Student: The target is an HSP20-like chaperone from leotiomyceta: MNQFWNQFNESQDTTKAAETEDHNPDADIFDTENAFVVHVSLPGAKKEDVGVNWDAEKSELSIAGVIYRPGEEEFLKTLAMNERKVGPFERKIRLGTRATPAHIDADSITAKLEDGILRVEVPKLDTGYVEIRKVDIE

The starting nanobody is: EVQLVESGGGLVQAGGSLRLSCAASGSTFRSILRRWYRQAPGKQRELVASIFTNGSTNYVDSVKGRFTISRDNAENTLYLQMNSLKPEDTAVYYCWDPPRSYNLEPYWGQGTQVTVSS

The two are predicted to dock like this:
Amino acid sequence: MNQFWNQFNESQDTTKAAETEDHNPDADIFDTENAFVVHVSLPGAKKEDVGVNWDAEKSELSIAGVIYRPGEEEFLKTLAMNERKVGPFERKIRLGTRATPAHIDADSITAKLEDGILRVEVPKLDTGYVEIRKVDIE
Amino acid sequence: EVQLVESGGGLVQAGGSLRLSCAASGSTFRSILRRWYRQAPGKQRELVASIFTNGSTNYVDSVKGRFTISRDNAENTLYLQMNSLKPEDTAVYYCWDPPRSYNLEPYWGQGTQVTVSS
């Protein structure tokens, strides 16, 4: 059964585009006034197996980790179909655009993994900091 | 086919430092997640530190601020810098790479002994 699915994937020849990554989890981005909120689908992930980082040069949120199938080795040997995406994953998410790069508070980024969703909150800097600077200059 | 070889262990006095290395050989690959574990005599193997390809790191509370995990992607080598060592850090230290597929075991090194005398 898995051999047929592998053959279909190989015939499409899209592996070049993902040569370093086998799994790219789906994500939603909410662009709110005070923060970007990113939801990443990571069903079965454990928080110790997930790393979140911000790349300021690229304005990218990076989520990397590994998802394991739940169960002991003897149970896992009974696997008959393997449609769920497990194993190593990496997702990079640009926040903002080239014309309007994101200005975020990297030290205040938070993440919570619950119910198979990683929720990353990325606070924006521009809404209050510029006003504070104008006062300080006086 | 992937082989992990630790080095850098030894006997050191409390307060001293050691740097552990783990060289990977065999198939070349990039691991999303690499780890150090340790096992004291008669105890369960415990996670010490993790490093992800995106630069994120995690540590067990007992080593935070004293140990630093790092990696050299070009040399396929994992490091653990251990400072301010305590007798309770005495253990065999293992590097770890994740399994490559759903039914495979993770890769473990053979271990390197760290002994911290008081």

Tutor: The structures and binding outcomes here are all computed predictions, not measurements.

Student: I was wondering whether P98H makes this nanobody a weaker predicted binder.

Tutor: Not weaker; far stronger in the prediction, so it becomes the working design. In the binder's CDR3 loop, Pro98 only grazes target Tyr68, whereas histidine rests against target Val66 and Pro88, probably covering that nonpolar patch better. Binder Leu104 also gains target Arg69, while binder Tyr102 leaves Arg69 and Leu79.

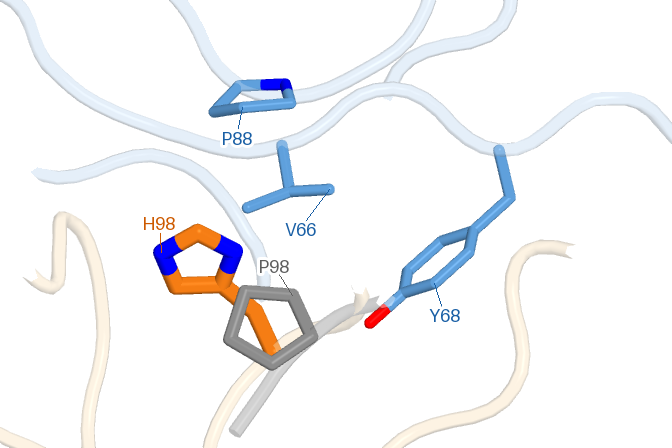
P98H, with the old side chain gray, the new one orange, and target Val66, Tyr68 and Pro88 blue. Dashes in these pictures mark polar contacts in a single prediction; a bond that most other predictions lack is treated as absent in the text.

Student: Does N54L/L104R weaken predicted binding?

Tutor: Yes, greatly, and no reliable bound arrangement is predicted. Binder Asn54, in CDR2, hydrogen-bonds to the backbone of target Gly51 and Ser62, which a leucine side chain cannot do. Binder Leu104 lies against target Tyr68 and Arg69, where another arginine might be repelled. Either mutation could be responsible.

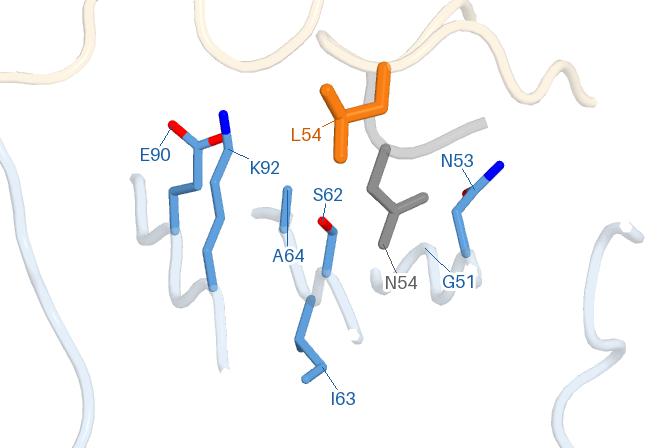
N54L beside target Gly51, Asn53, Ser62 and Ala64.

Student: Does F52E favour or disfavour modelled binding?

Tutor: It strongly disfavours it, leaving the modelled complex uncertain. Binder Phe52, in CDR2, covers target Asp49, Val50, Gly51, Ala64 and Gly65. The small residues there probably offer a flat bed for a ring; glutamate removes that ring and would bring negative charge near Asp49.

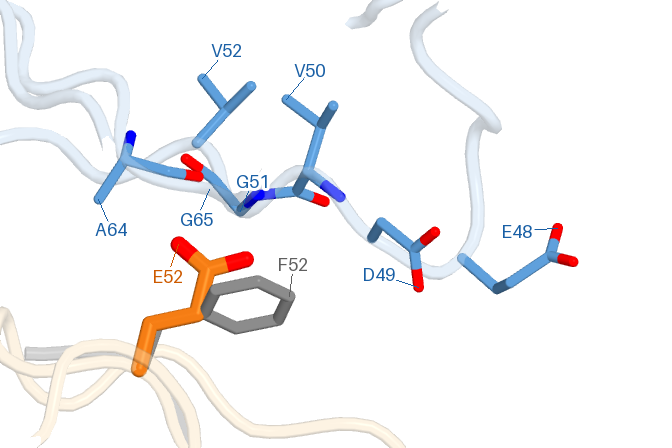
F52E laid onto the earlier pose, with target Asp49, Val50, Gly51 and Gly65.

Student: Might F52M/P99L make it a weaker predicted binder?

Tutor: Yes, a far weaker one, with no dependable predicted placement. Methionine keeps binder position 52 hydrophobic but lacks the flat ring. Leucine replaces binder Pro99, which touches target Tyr68 and may stiffen CDR3. Their effects cannot be separated here.

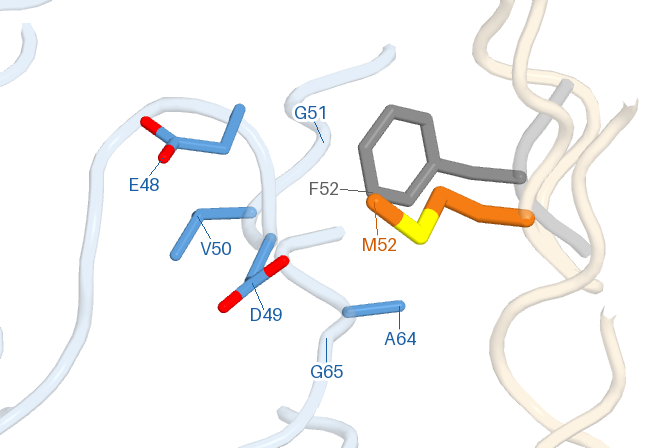
F52M beside target Asp49, Val50, Gly51 and Gly65.

Student: Is R100M expected to weaken binding?

Tutor: No, it is expected to strengthen it, and it joins the working design. Binder Arg100 has no steady partner, and methionine only brushes target Pro88 and Glu90. Binder His98 gains target Tyr68, while binder Ile32, Pro99 and Leu104 lose target Ala64, Tyr68 and Arg69, respectively. These contacts do not readily explain the gain.

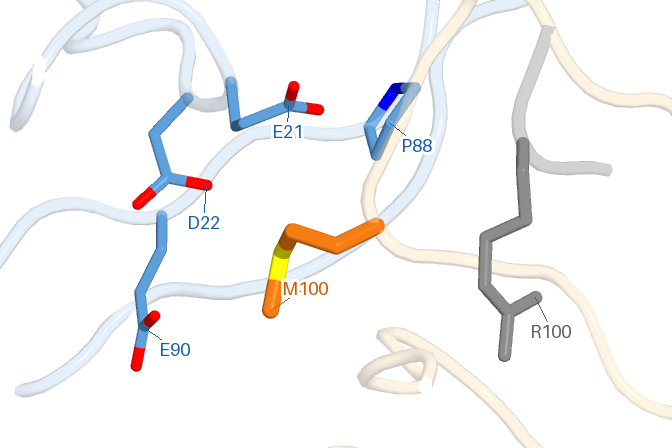
R100M, with the old binder laid onto the new pose, near target Pro88 and Glu90.

Student: Do the predictions favour G55M/Y102W or disfavour it?

Tutor: They disfavour it. Binder position 55 skims target Asn53 either way. At binder position 102, tyrosine lies against target His23 and Pro88, whereas tryptophan meets Val86 and Gly87. Binder Glu105 also comes near target Glu73. That repulsion may contribute, but neither mutation can be singled out.

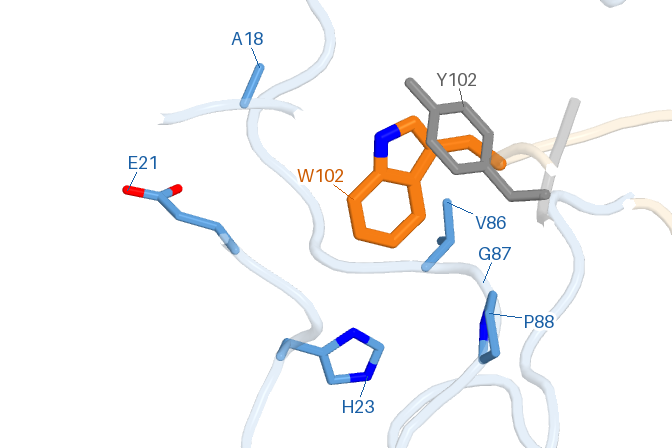
Y102W beside target His23, Val86, Gly87 and Pro88.

Student: Could you tell me whether N58K gives a weaker predicted binder?

Tutor: Not weaker, just about equivalent in the prediction, so it is not kept. Binder Asn58 hardly reaches target Glu48, while lysine hydrogen-bonds to the backbone of target Lys47 and Val50. Binder Phe52 loses target Ala64, however, which may offset the new bonds.

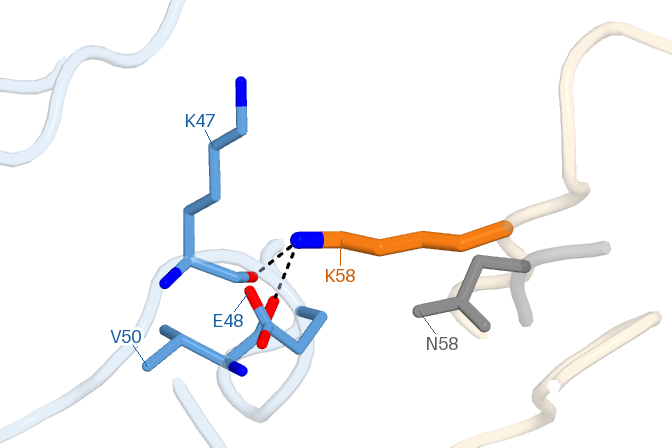
N58K beside target Lys47, Glu48 and Val50.

Student: Does R35V weaken computed binding?

Tutor: Yes, severely, and no convincing complex is computed. Binder Arg35, in CDR1, forms a salt bridge with target Asp49 and a hydrogen bond to the backbone of target Glu48. Short, nonpolar valine can supply neither.

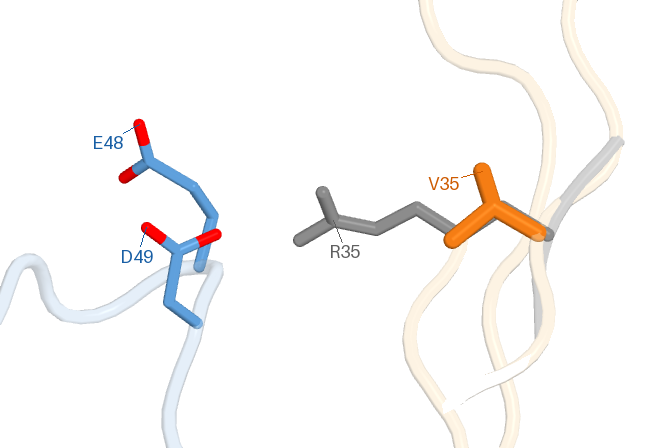
R35V laid onto the earlier pose, with target Glu48 and Asp49.

Student: Does R30K favour predicted binding or disfavour it?

Tutor: Neither, it seems, so binder Arg30 stays. Neither side chain makes a lasting target contact from this CDR1 position, and the positive charge is preserved.

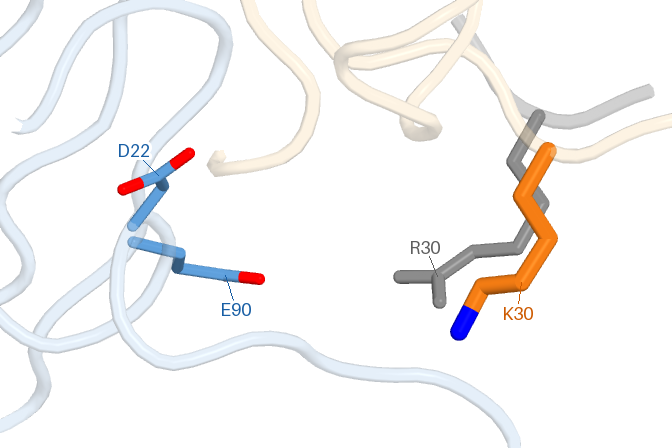
R30K with target Asp22 and Glu90.

Student: I wonder whether R35E makes the modelled binding weaker.

Tutor: Yes, far weaker, with no trustworthy modelled arrangement. Where binder Arg35 pairs with target Asp49, glutamate would set like charges together. Since neutral valine also fares badly, losing arginine's interactions may be damaging enough even without repulsion.

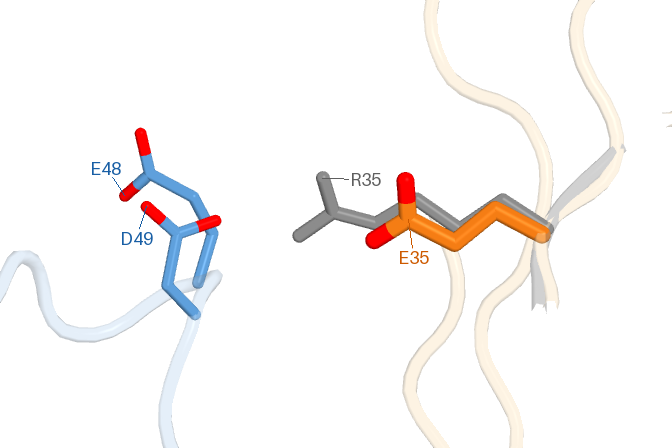
R35E laid onto the earlier pose, with target Glu48 and Asp49.

Student: Does S101L weaken predicted binding?

Tutor: Yes, it is predicted to. Both side chains at this CDR3 position only graze target Pro88, and binder Arg30 even gains a salt bridge with target Glu90. The contacts leave the decline unexplained.

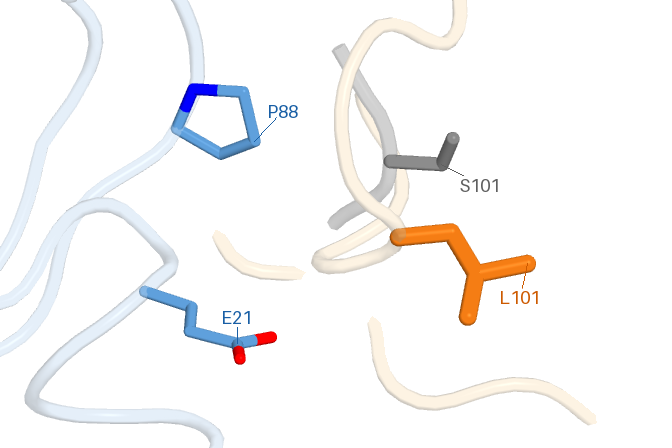
S101L with target Glu21 and Pro88.

Student: Is F52Y/N54I expected to favour binding or disfavour it?

Tutor: To disfavour it heavily; the prediction cannot place the binder with confidence. Tyrosine adds a hydroxyl to the binder ring lying over target Gly51 and Gly65, perhaps crowding it. Isoleucine removes the amide with which binder Asn54 hydrogen-bonds to target Gly51 and Ser62. Either or both could matter.

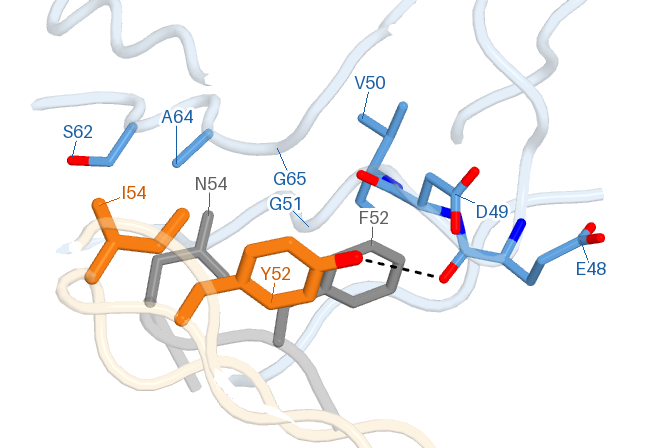
F52Y/N54I beside target Asp49, Gly51, Ser62 and Gly65.

Student: Would S56A/Y102K make it a weaker predicted binder?

Tutor: Not weaker; stronger, in fact, by prediction, and both mutations enter the working design. Binder Ala56 keeps serine's contact with target Gly51 but gives up its hydrogen bond to the backbone of target Val52. Binder Lys102 trades tyrosine's contacts with target His23 and Pro88 for one with Asp22. Opposite charges may help, though no salt bridge appears and neither mutation is tested alone.

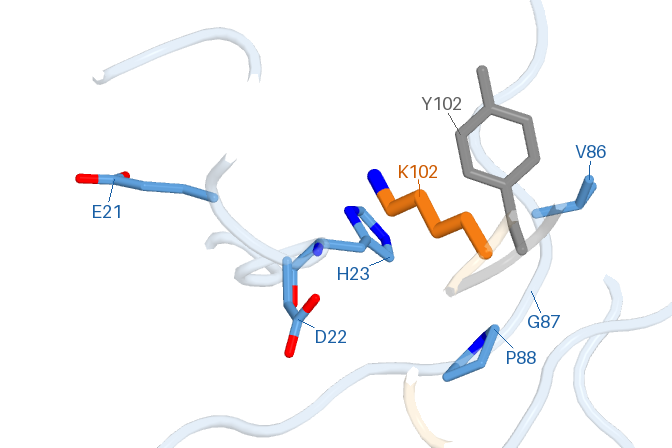
Y102K beside target Asp22, His23 and Pro88.

Student: Does K102R weaken modelled binding?

Tutor: No, modelled binding looks unaffected, and binder Lys102 stays. Arginine exchanges the contact with target Asp22 for glancing ones with target Glu19, Val86 and Pro88, suggesting that touching Asp22 is not essential.

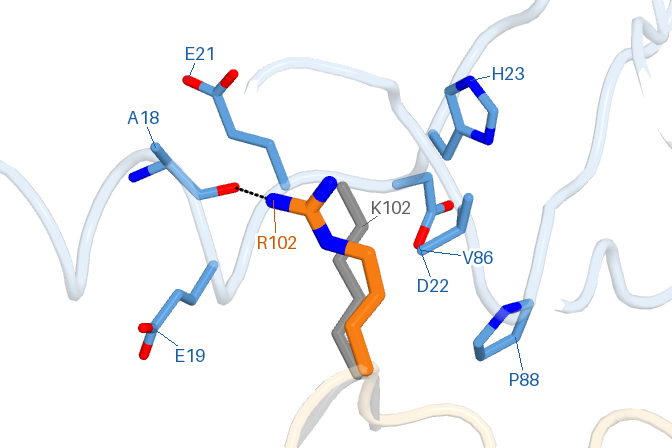
K102R with target Glu19, Asp22, Val86 and Pro88.

Student: Does L33Y/N54T favour computed binding or disfavour it?

Tutor: It sharply disfavours it, and the computed placement becomes unreliable. Binder Leu33, in CDR1, sits against target Val66, where tyrosine may be too bulky. Threonine is polar but shorter than binder Asn54 and may miss its hydrogen bonds to target Gly51 and Ser62. Which matters more is unresolved.

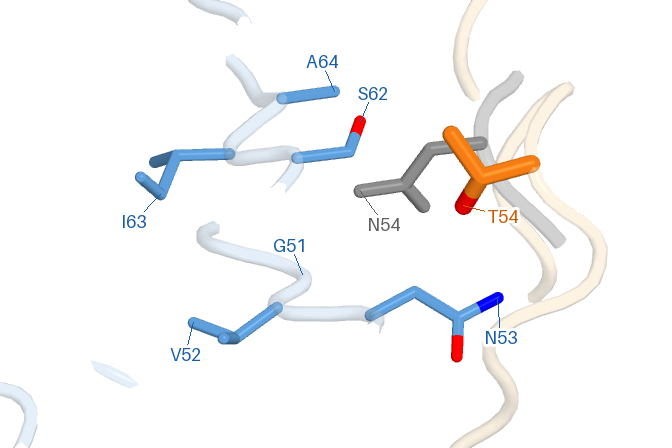
N54T laid onto the earlier pose, with target Gly51, Asn53 and Ser62.

Student: Can you tell me if G55D makes a weaker predicted binder?

Tutor: Not weaker, just about equivalent in the prediction, so binder Gly55 stays. Like glycine, aspartate scarcely meets target Asn53. Binder Lys102 loses target Asp22, again at no evident cost.

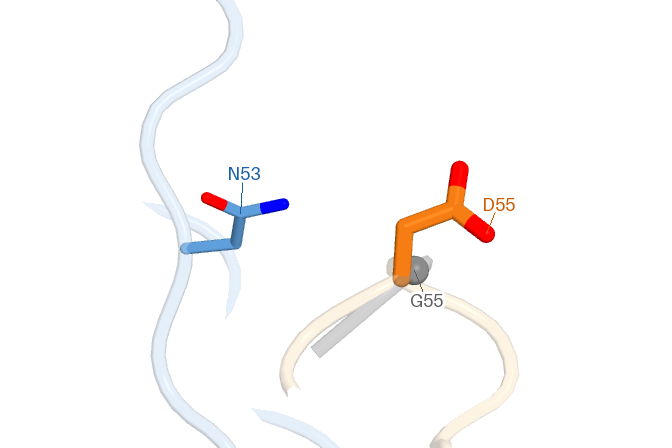
G55D beside target Asn53.

Student: Which design comes out best overall?

Tutor: The one carrying S56A/P98H/R100M/Y102K, which is predicted to bind far better than the starting nanobody, with a confidently modelled interface: EVQLVESGGGLVQAGGSLRLSCAASGSTFRSILRRWYRQAPGKQRELVASIFTNGATNYVDSVKGRFTISRDNAENTLYLQMNSLKPEDTAVYYCWDHPMSKNLEPYWGQGTQVTVSS

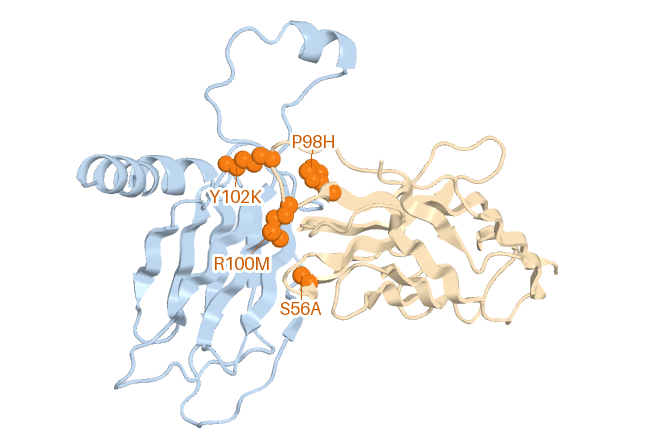
The final complex, with the target pale blue, the binder pale orange, and side chains that differ from the start as orange spheres.

Student: So what does this target want from a binder?

Tutor: The predictions favour a binder that covers the target's strands while satisfying nearby polar groups. That means arginine at binder position 35 for target Glu48 and Asp49, phenylalanine at 52 over target Gly51 and Gly65, and asparagine at 54 for hydrogen bonds to target Gly51 and Ser62. Hydrophobic binder Ile32 and Leu33 cover target Gly65, Val66 and Pro88.

In CDR3, they favour histidine at 98 against target Val66, Tyr68 and Pro88, and methionine over arginine at 100, for unclear reasons. Binder Ala56 and Lys102 are supported only as a pair, while positions 30, 55 and 58 tolerate the single mutations tried.

They argue against removing or reversing the charge of binder Arg35, placing an acid at 52, or putting leucine at 101. Other replacements of binder Phe52 or Asn54 also look risky, although that evidence comes only from paired mutations.